Client: The target is a bacterial metal-sulfur cluster assembly factor.

Target sequence: MDERVLDALREVIDPETGLDIVSMGLVYGAEVDGDGVRVRLTMTSAACPMGDEIVEEAEAVLARVFHDRARVDVELVWDPPWTPERMTDEARAFFGWEGE

Starting minibinder: SNLYDKIKNFIRNDFGIDDEKLIDLVVEKFKKADRKDRYGFWESVKKIIEEEVKDEKKRERYLRKLLGAVIPLMAYPNDKELEKFLDRAERRQ

Computed backbone of the complex, before any changes:
Amino acid sequence: MDERVLDALREVIDPETGLDIVSMGLVYGAEVDGDGVRVRLTMTSAACPMGDEIVEEAEAVLARVFHDRARVDVELVWDPPWTPERMTDEARAFFGWEGE
Amino acid sequence: SNLYDKIKNFIRNDFGIDDEKLIDLVVEKFKKADRKDRYGFWESVKKIIEEEVKDEKKRERYLRKLLGAVIPLMAYPNDKELEKFLDRAERRQ
Repeated sequence: MDERVLDALREVIDPETGLDIVSMGLVYGAEVDGDGVRVRLTMTSAACPMGDEIVEEAEAVLARVFHDRARVDVELVWDPPWTPERMTDEARAFFGWEGE
Repeated sequence: SNLYDKIKNFIRNDFGIDDEKLIDLVVEKFKKADRKDRYGFWESVKKIIEEEVKDEKKRERYLRKLLGAVIPLMAYPNDKELEKFLDRAERRQ
């Protein structure tokens, strides 16, 4: 995945957890191709009501950071389903997971 | 061990929570929870923490830890898939 796109997406917070979407493993794809930026996001549950708001925030952040690109495309995807194994070490540390 | 024992062990061991009364109360709510209503379950867990944990610093720590536990516990559609996750989490420890 493109590191500059990922760095920008770290500004996007999942309001359910208070943690950024990159640390939560919600970014399935992050690429710069030609004149566009393409991102695929998921949520921890298909029942999460905040999906549209998170997509809108990601679009706004990327439009600002990549203001010279013709297209920013953020898609919410559900396959494969998110699993907790996608959480990073940073997310696990945030929740105190794996004991004290 | 049964599913609920594995859930207790997950909360206790993966998150380092040693309050057995709190763990028992959370698991009793999980038994009755609608798997599709993560928000309702989390609201119930928050209420338990607020009632059982009076120390402010400990309460804040437990709120964060138990949110971290609730997310995976409610991520699966059925007991079989949840149990597979709990078995993997135990092996990682």

Consultant: The structures, and every verdict on whether a mutation strengthens, weakens or maintains binding, are computed rather than measured.

Client: Round 1 is F15L, in the binder's first helix, where F15 rests against target W97. What happens?

Consultant: The variant is a far poorer predicted binder, so the starting design remains the reference. Leucine still reaches W97 and binder K65 gains a hydrogen bond to the backbone of target G96, but binder D14 loses its hold on W97, and binder F85 leaves target E85. The phenylalanine ring may help position the tryptophan for its other partners.

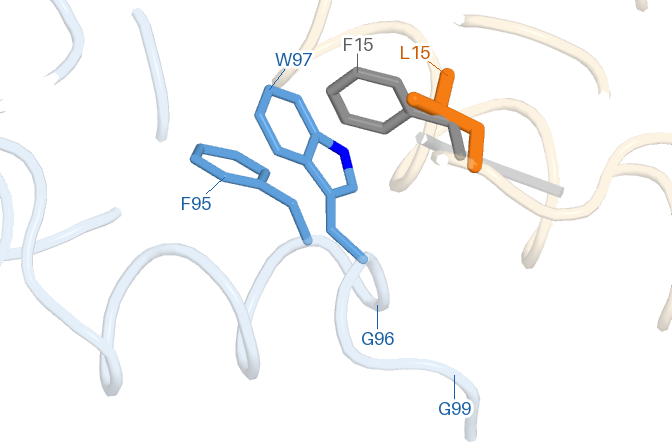
F15L is shown near target F95, G96, W97 and G99, with the old side chain gray, the new one orange and the target's residues blue. Dashes in these pictures mark polar contacts in a single prediction; the discussion ignores those that don't recur across predictions.

Client: Round 2 pairs R38G with A89V. In helix 3, R38 forms a salt bridge with target E16 and a hydrogen bond with target T44, while A89 in helix 5 has no lasting target contact.

Consultant: The pair is predicted to be advantageous, and both mutations enter the reference. Neither new residue holds the target steadily, but binder A75 now meets target W82, while binder F85 leaves target E85. Removing the long arginine may let the binder settle differently, though neither mutation can be credited alone.

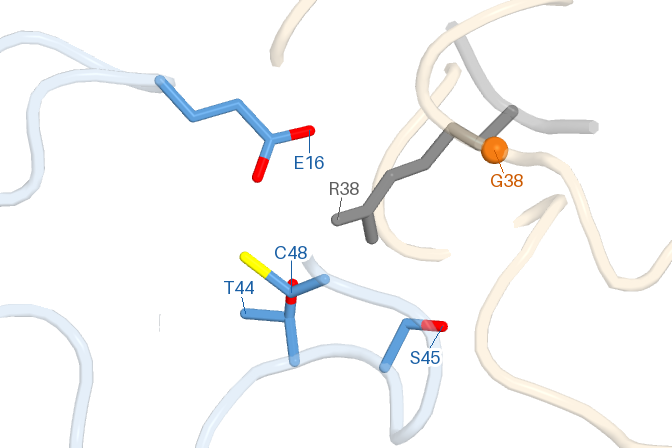
R38G is shown with target E16, T44, S45 and C48.

Client: Round 3 combines F10Y and R64L. F10 in helix 1 lies against target W97, and R64 in helix 4 against target F94 and F95.

Consultant: Together they are predicted to be severely damaging. No reliable bound arrangement emerges, so the new contacts are unknown. The added hydroxyl may fit badly beside W97, or leucine may lack arginine's reach across the two rings.

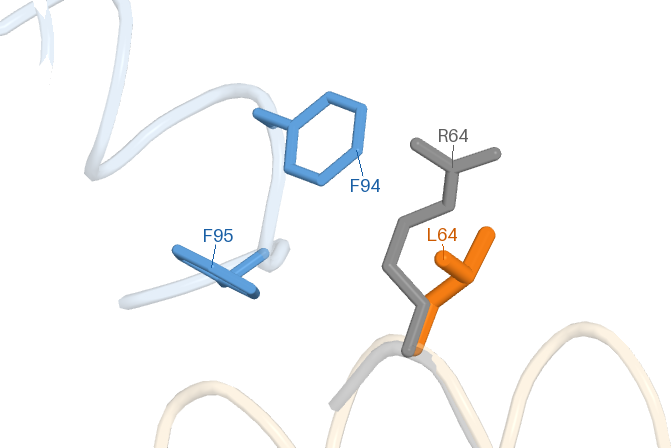
R64L is overlaid on the earlier design's pose, beside target F94 and F95.

Client: What about F10H with R92H in round 4? F10 touches target W97, and binder R92, in helix 5, sits near the like charge of the target's own R92.

Consultant: This is a much poorer predicted binder, with no trustworthy placement on the target. Easing charge repulsion should help in principle, so I suspect the smaller, more polar ring at position 10, but this round cannot separate the two.

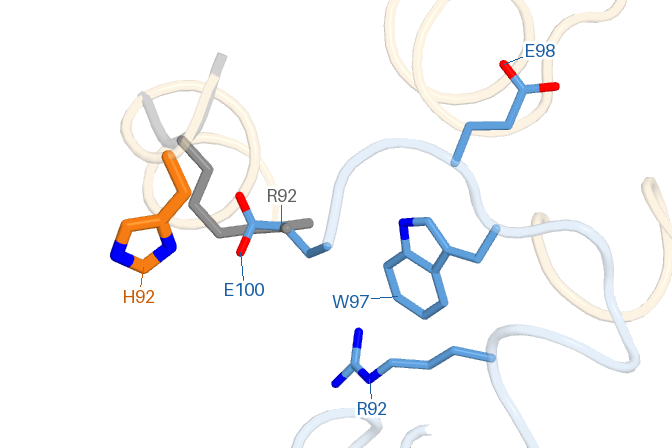
The binder's R92H is shown with target R92, W97, E98 and E100.

Client: Round 5 is G68I. This glycine in helix 4 only grazes target F95.

Consultant: The mutation is predicted to be very damaging, and the complex becomes uncertain. Glycine probably lets the helix approach F95 closely, leaving no room for a branched side chain.

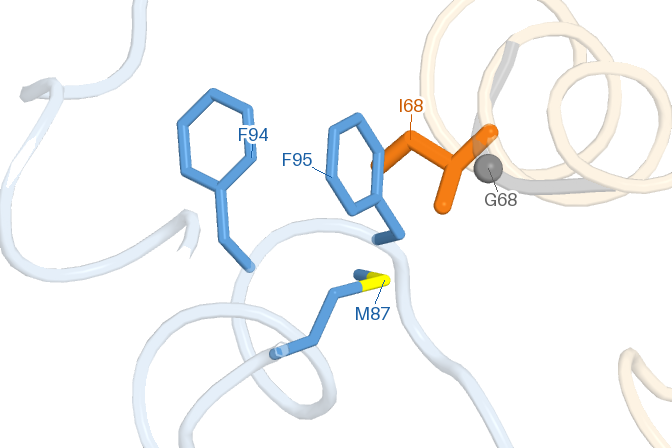
G68I is laid onto the earlier design's pose, near target M87, F94 and F95.

Client: In round 6, Y76N changes a binder loop residue that leans on target P84. How does it fare?

Consultant: It gives a far poorer predicted binder, without a dependable bound structure. Aromatic rings stack well against proline, and the small, polar asparagine probably cannot replace that surface.

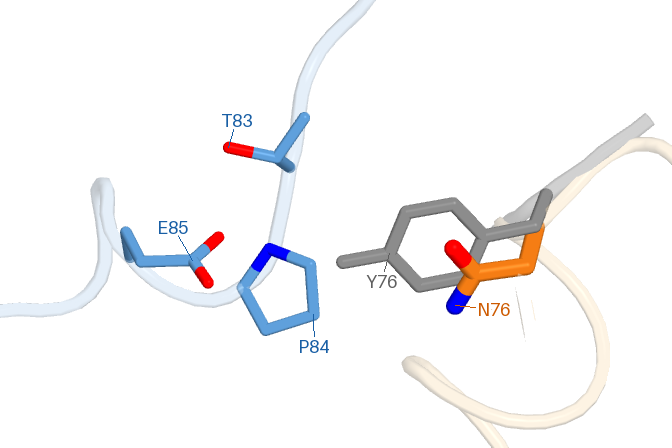
Y76N is superimposed on the earlier design's pose, by target T83, P84 and E85.

Client: Round 7 is L67F, in helix 4, where leucine nestles against target T17 and F95.

Consultant: Phenylalanine here is predicted to be strongly damaging. Its contacts cannot be assigned with confidence, but both residues are hydrophobic, so the likely problem is the size and shape of the rigid ring.

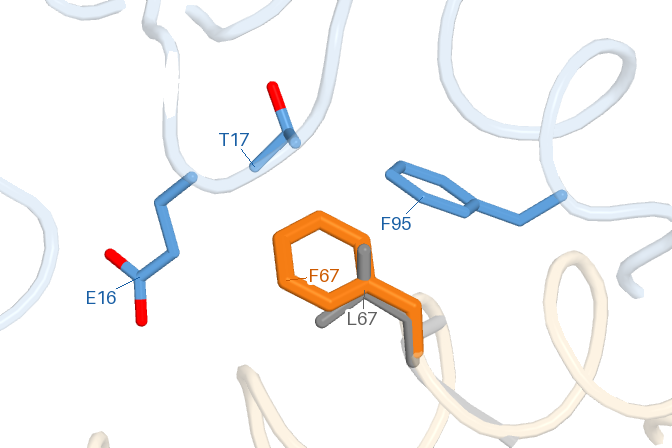
L67F is placed on the earlier design's pose, with target E16, T17 and F95.

Client: Round 8 makes R92Y alone, replacing the binder arginine that lies near target R92.

Consultant: The result is a much poorer predicted binder with no clear docking position. The old contacts don't explain this, since the mutation removes an apparent repulsion. It also means that F10H cannot safely take the blame for round 4.

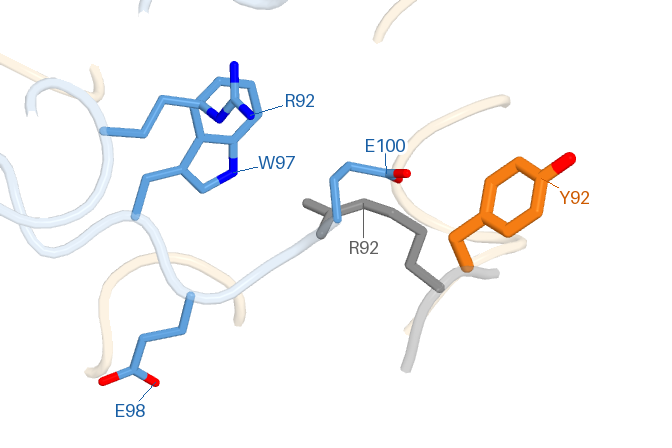
The binder's R92Y appears beside target R92, W97, E98 and E100.

Client: Round 9 is P72I. The proline sits in helix 4, touching target P84 and W97.

Consultant: This mutation is predicted to be advantageous, and it joins R38G and A89V in the reference. Isoleucine keeps both contacts and also reaches target M87. It probably fills this hydrophobic patch better, and replacing proline may steady the helix by restoring a backbone hydrogen bond donor.

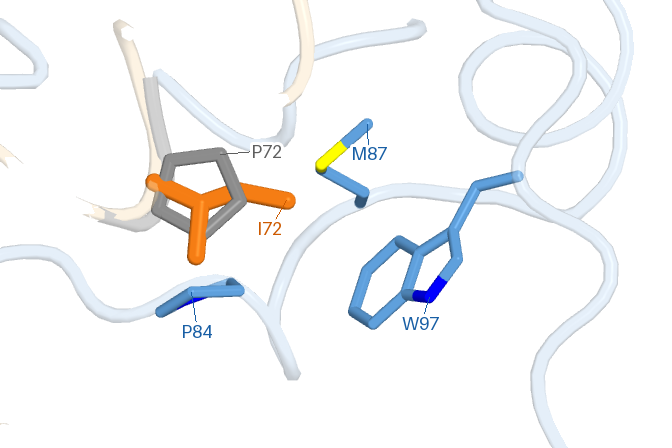
P72I is shown among target P84, M87 and W97.

Client: Round 10 tries G68S, at the glycine that brushes target F95. What does serine do?

Consultant: It makes a far poorer predicted binder, whose position on the target is unresolved. Small, polar serine shares the fate of bulky isoleucine, which suggests that there is little space for any side chain here.

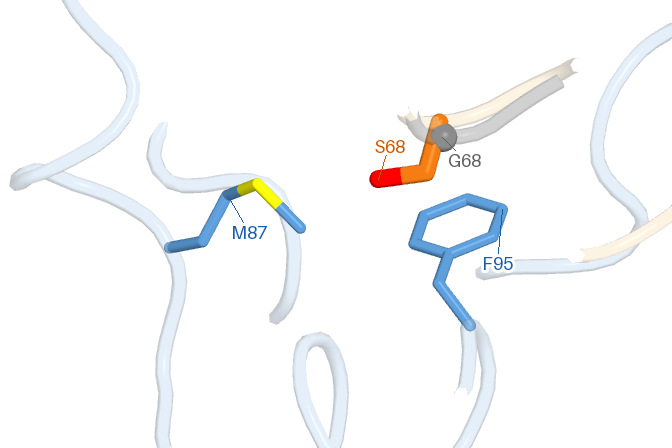
G68S is shown next to target M87 and F95.

Client: Round 11 combines G68V and I71M in helix 4. G68 skims target F95, and I71 sits against target T44 and W82.

Consultant: The combination is predicted to be highly damaging and yields no credible complex. Crowding at position 68 could account for all of it, so we learn little about methionine at 71.

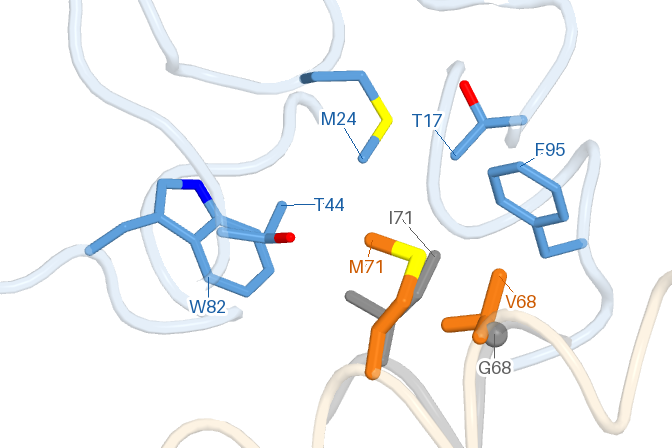
I71M and G68V are shown with target T17, M24, T44, W82 and F95.

Client: Round 12 is L66F, also in helix 4, at a leucine with no persistent target contact.

Consultant: It is predicted to be tolerated, faring about the same as the reference, and is not carried forward. Phenylalanine makes no steady contact either, although binder I72 loses touch with target M87. Lying outside the interface probably makes this position more forgiving than neighboring L67.

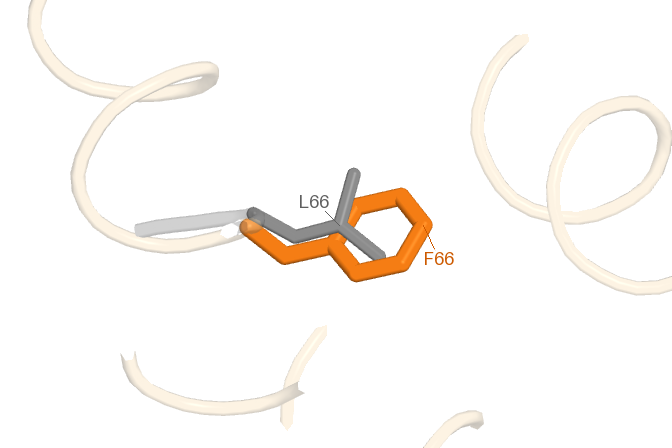
L66F is shown with no target residue close enough to draw.

Client: Round 13 brings I71A and R88Y. I71 contacts target T44 and W82, and R88 in helix 5 forms a salt bridge with target E85.

Consultant: This variant is a much poorer predicted binder. Alanine only brushes target T17 and T44, and tyrosine scarcely reaches E85. A new contact between binder K36 and target A47 does not compensate. The lost hydrophobic bulk, the lost charge pair or both could be responsible.

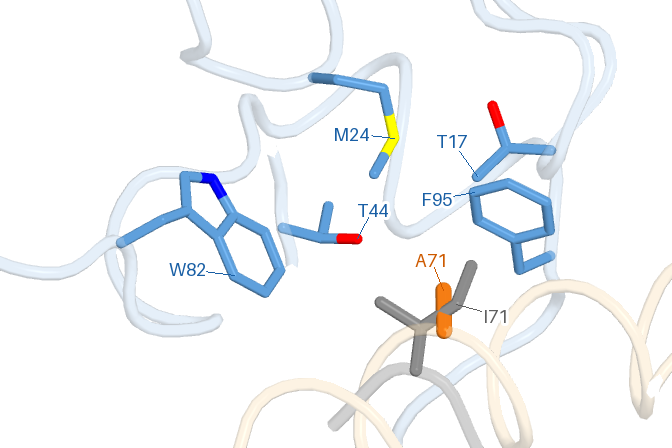
I71A is shown with target T17, M24, T44, W82 and F95.

Client: And G68I with I71Y, in round 14? Again the glycine is just touching target F95, and the isoleucine lies on target T44 and W82.

Consultant: These are predicted to be severely damaging, leaving no reliable model of the interface. G68I already does that alone, so the tyrosine cannot be judged separately.

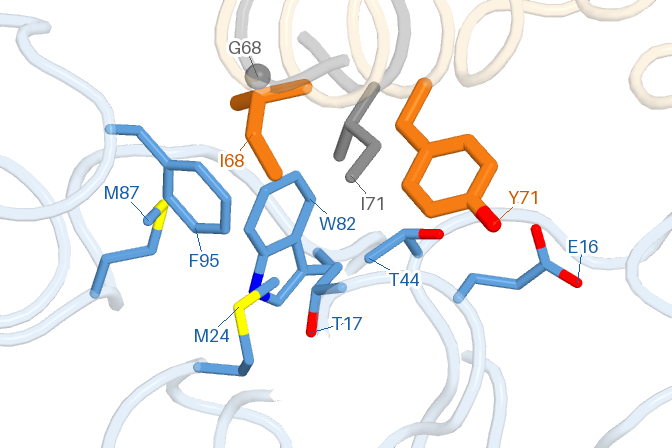
I71Y and G68I are shown with target residues including T44, W82, M87 and F95.

Client: Round 15 changes two helix 3 residues, E43R and S44A. Neither original side chain has a steady partner on the target.

Consultant: A better predicted binder results, and it becomes the reference. The new residues have no steady partners either, so the contacts don't explain the gain. Alanine favors helices, and replacing glutamate with arginine may suit this acidic target at a distance, but both ideas are conjecture.

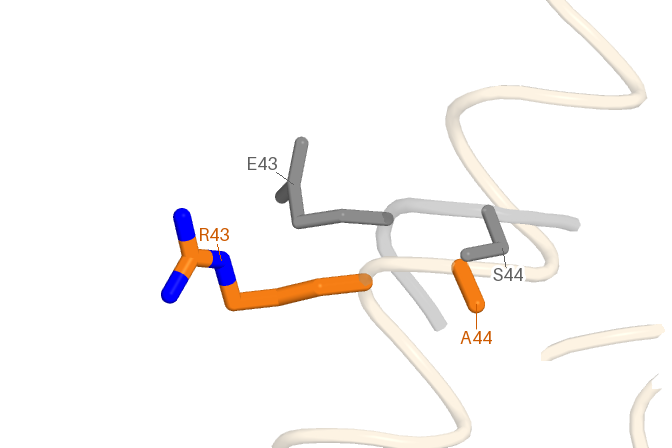
E43R and S44A are shown with no target residue near enough to draw.

Client: Round 16 is F15Y with R64H. In the current reference, F15 meets target F95, G96 and W97, and R64 lies along target F94 and F95.

Consultant: The pair is predicted to be very damaging, and the binding geometry is left uncertain. Burying a hydroxyl at 15 could be costly, as could shortening the side chain at 64. Their effects cannot be told apart.

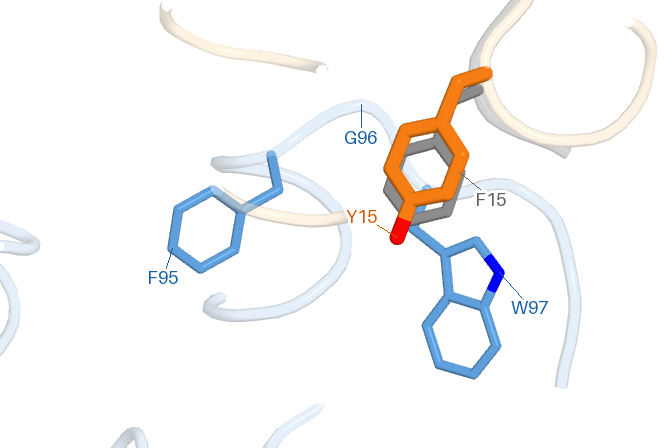
F15Y is shown beside target F95, G96 and W97.

Client: Round 17 is L67K, at the leucine touching target T17 and F95. How does it compare?

Consultant: It is a poorer predicted binder, though the drop is less severe than with phenylalanine. Lysine keeps both contacts and adds a hydrogen bond to the backbone of target E16. However, binder G38 and Y39 lose their backbone hydrogen bonds to target S45, and binder D14 loses its bond to the backbone of target G99. Both substitutions suggest that compact, nonpolar leucine seats the binder better.

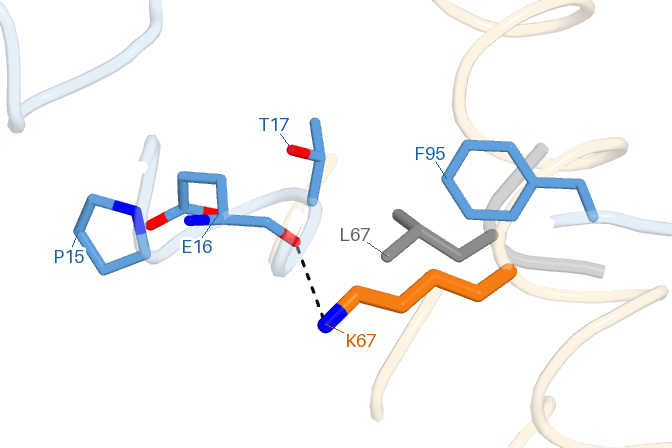
L67K is shown with target P15, E16, T17 and F95.

Client: Round 18 pairs Y39R with A75V. Y39 in helix 3 rests on target A46 and P49 and bonds backbone to backbone with target S45. A75 in helix 4 touches target W82.

Consultant: These mutations are predicted to be damaging, so the reference stands. Arginine keeps P49 and forms a salt bridge with target E16, and valine still meets W82. But the A46 contact goes, along with the hydrogen bonds from binder positions 38 and 39 to S45, binder W42 to E16, and binder D14 to target G99. Arginine may compete with W42 for E16, or valine may nudge the helix outward.

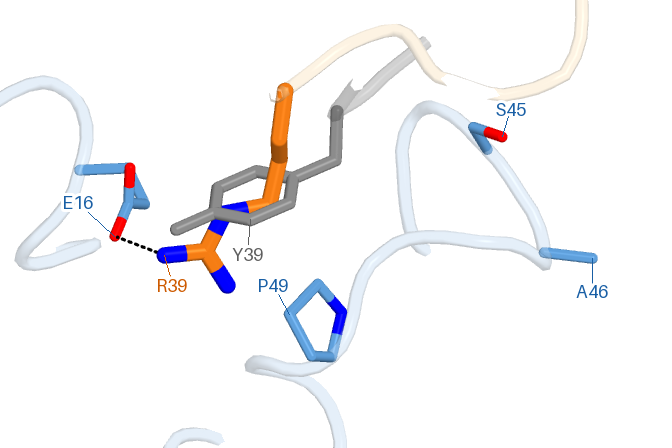
Y39R is shown with target E16, S45, A46 and P49.

Client: Which design comes out best overall?

Consultant: The one from round 15, carrying R38G, E43R, S44A, P72I and A89V. It is a far better predicted binder than the starting design, and its interface is modelled with confidence.

Its sequence is: SNLYDKIKNFIRNDFGIDDEKLIDLVVEKFKKADRKDGYGFWRAVKKIIEEEVKDEKKRERYLRKLLGAVIILMAYPNDKELEKFLDRVERRQ

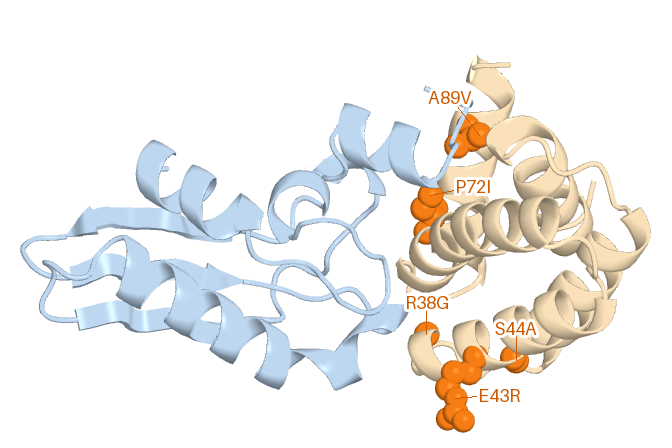
The whole final complex is shown with the target pale blue, the binder pale orange and the side chains that differ from the start as orange spheres.

Client: So what does this target want from a binder?

Consultant: The predictions favor a closely fitted hydrophobic face. In helix 1, that means phenylalanines at 10 and 15 against target W97, with binder D14 hydrogen bonding to that tryptophan and the backbone beyond it. In helix 4, they favor branched aliphatic side chains: L67 on target T17 and F95, I71 among target M24, T44, W82 and F95, and I72 on target P84, M87 and W97. Binder R64 lends its long side chain to target F94 and F95, and position 68 is best left as glycine.

Around that core, the favored design sets the rings of Y76 and F85 on target P84, puts A75 against target W82, and pairs R88 with target E85. In helix 3, the backbone of G38 and Y39 bonds to target S45, and W42 bonds to target E16. Several of these residues change only in pairs or not at all, so their individual importance is less certain.

The predictions argue against adding a side chain at binder position 68, removing the ring at 15 or 76, putting phenylalanine or lysine at 67, or replacing binder R92 merely because it sits near a like charge. They also disfavor gaining a hydrogen bond or salt bridge at the expense of the existing fit.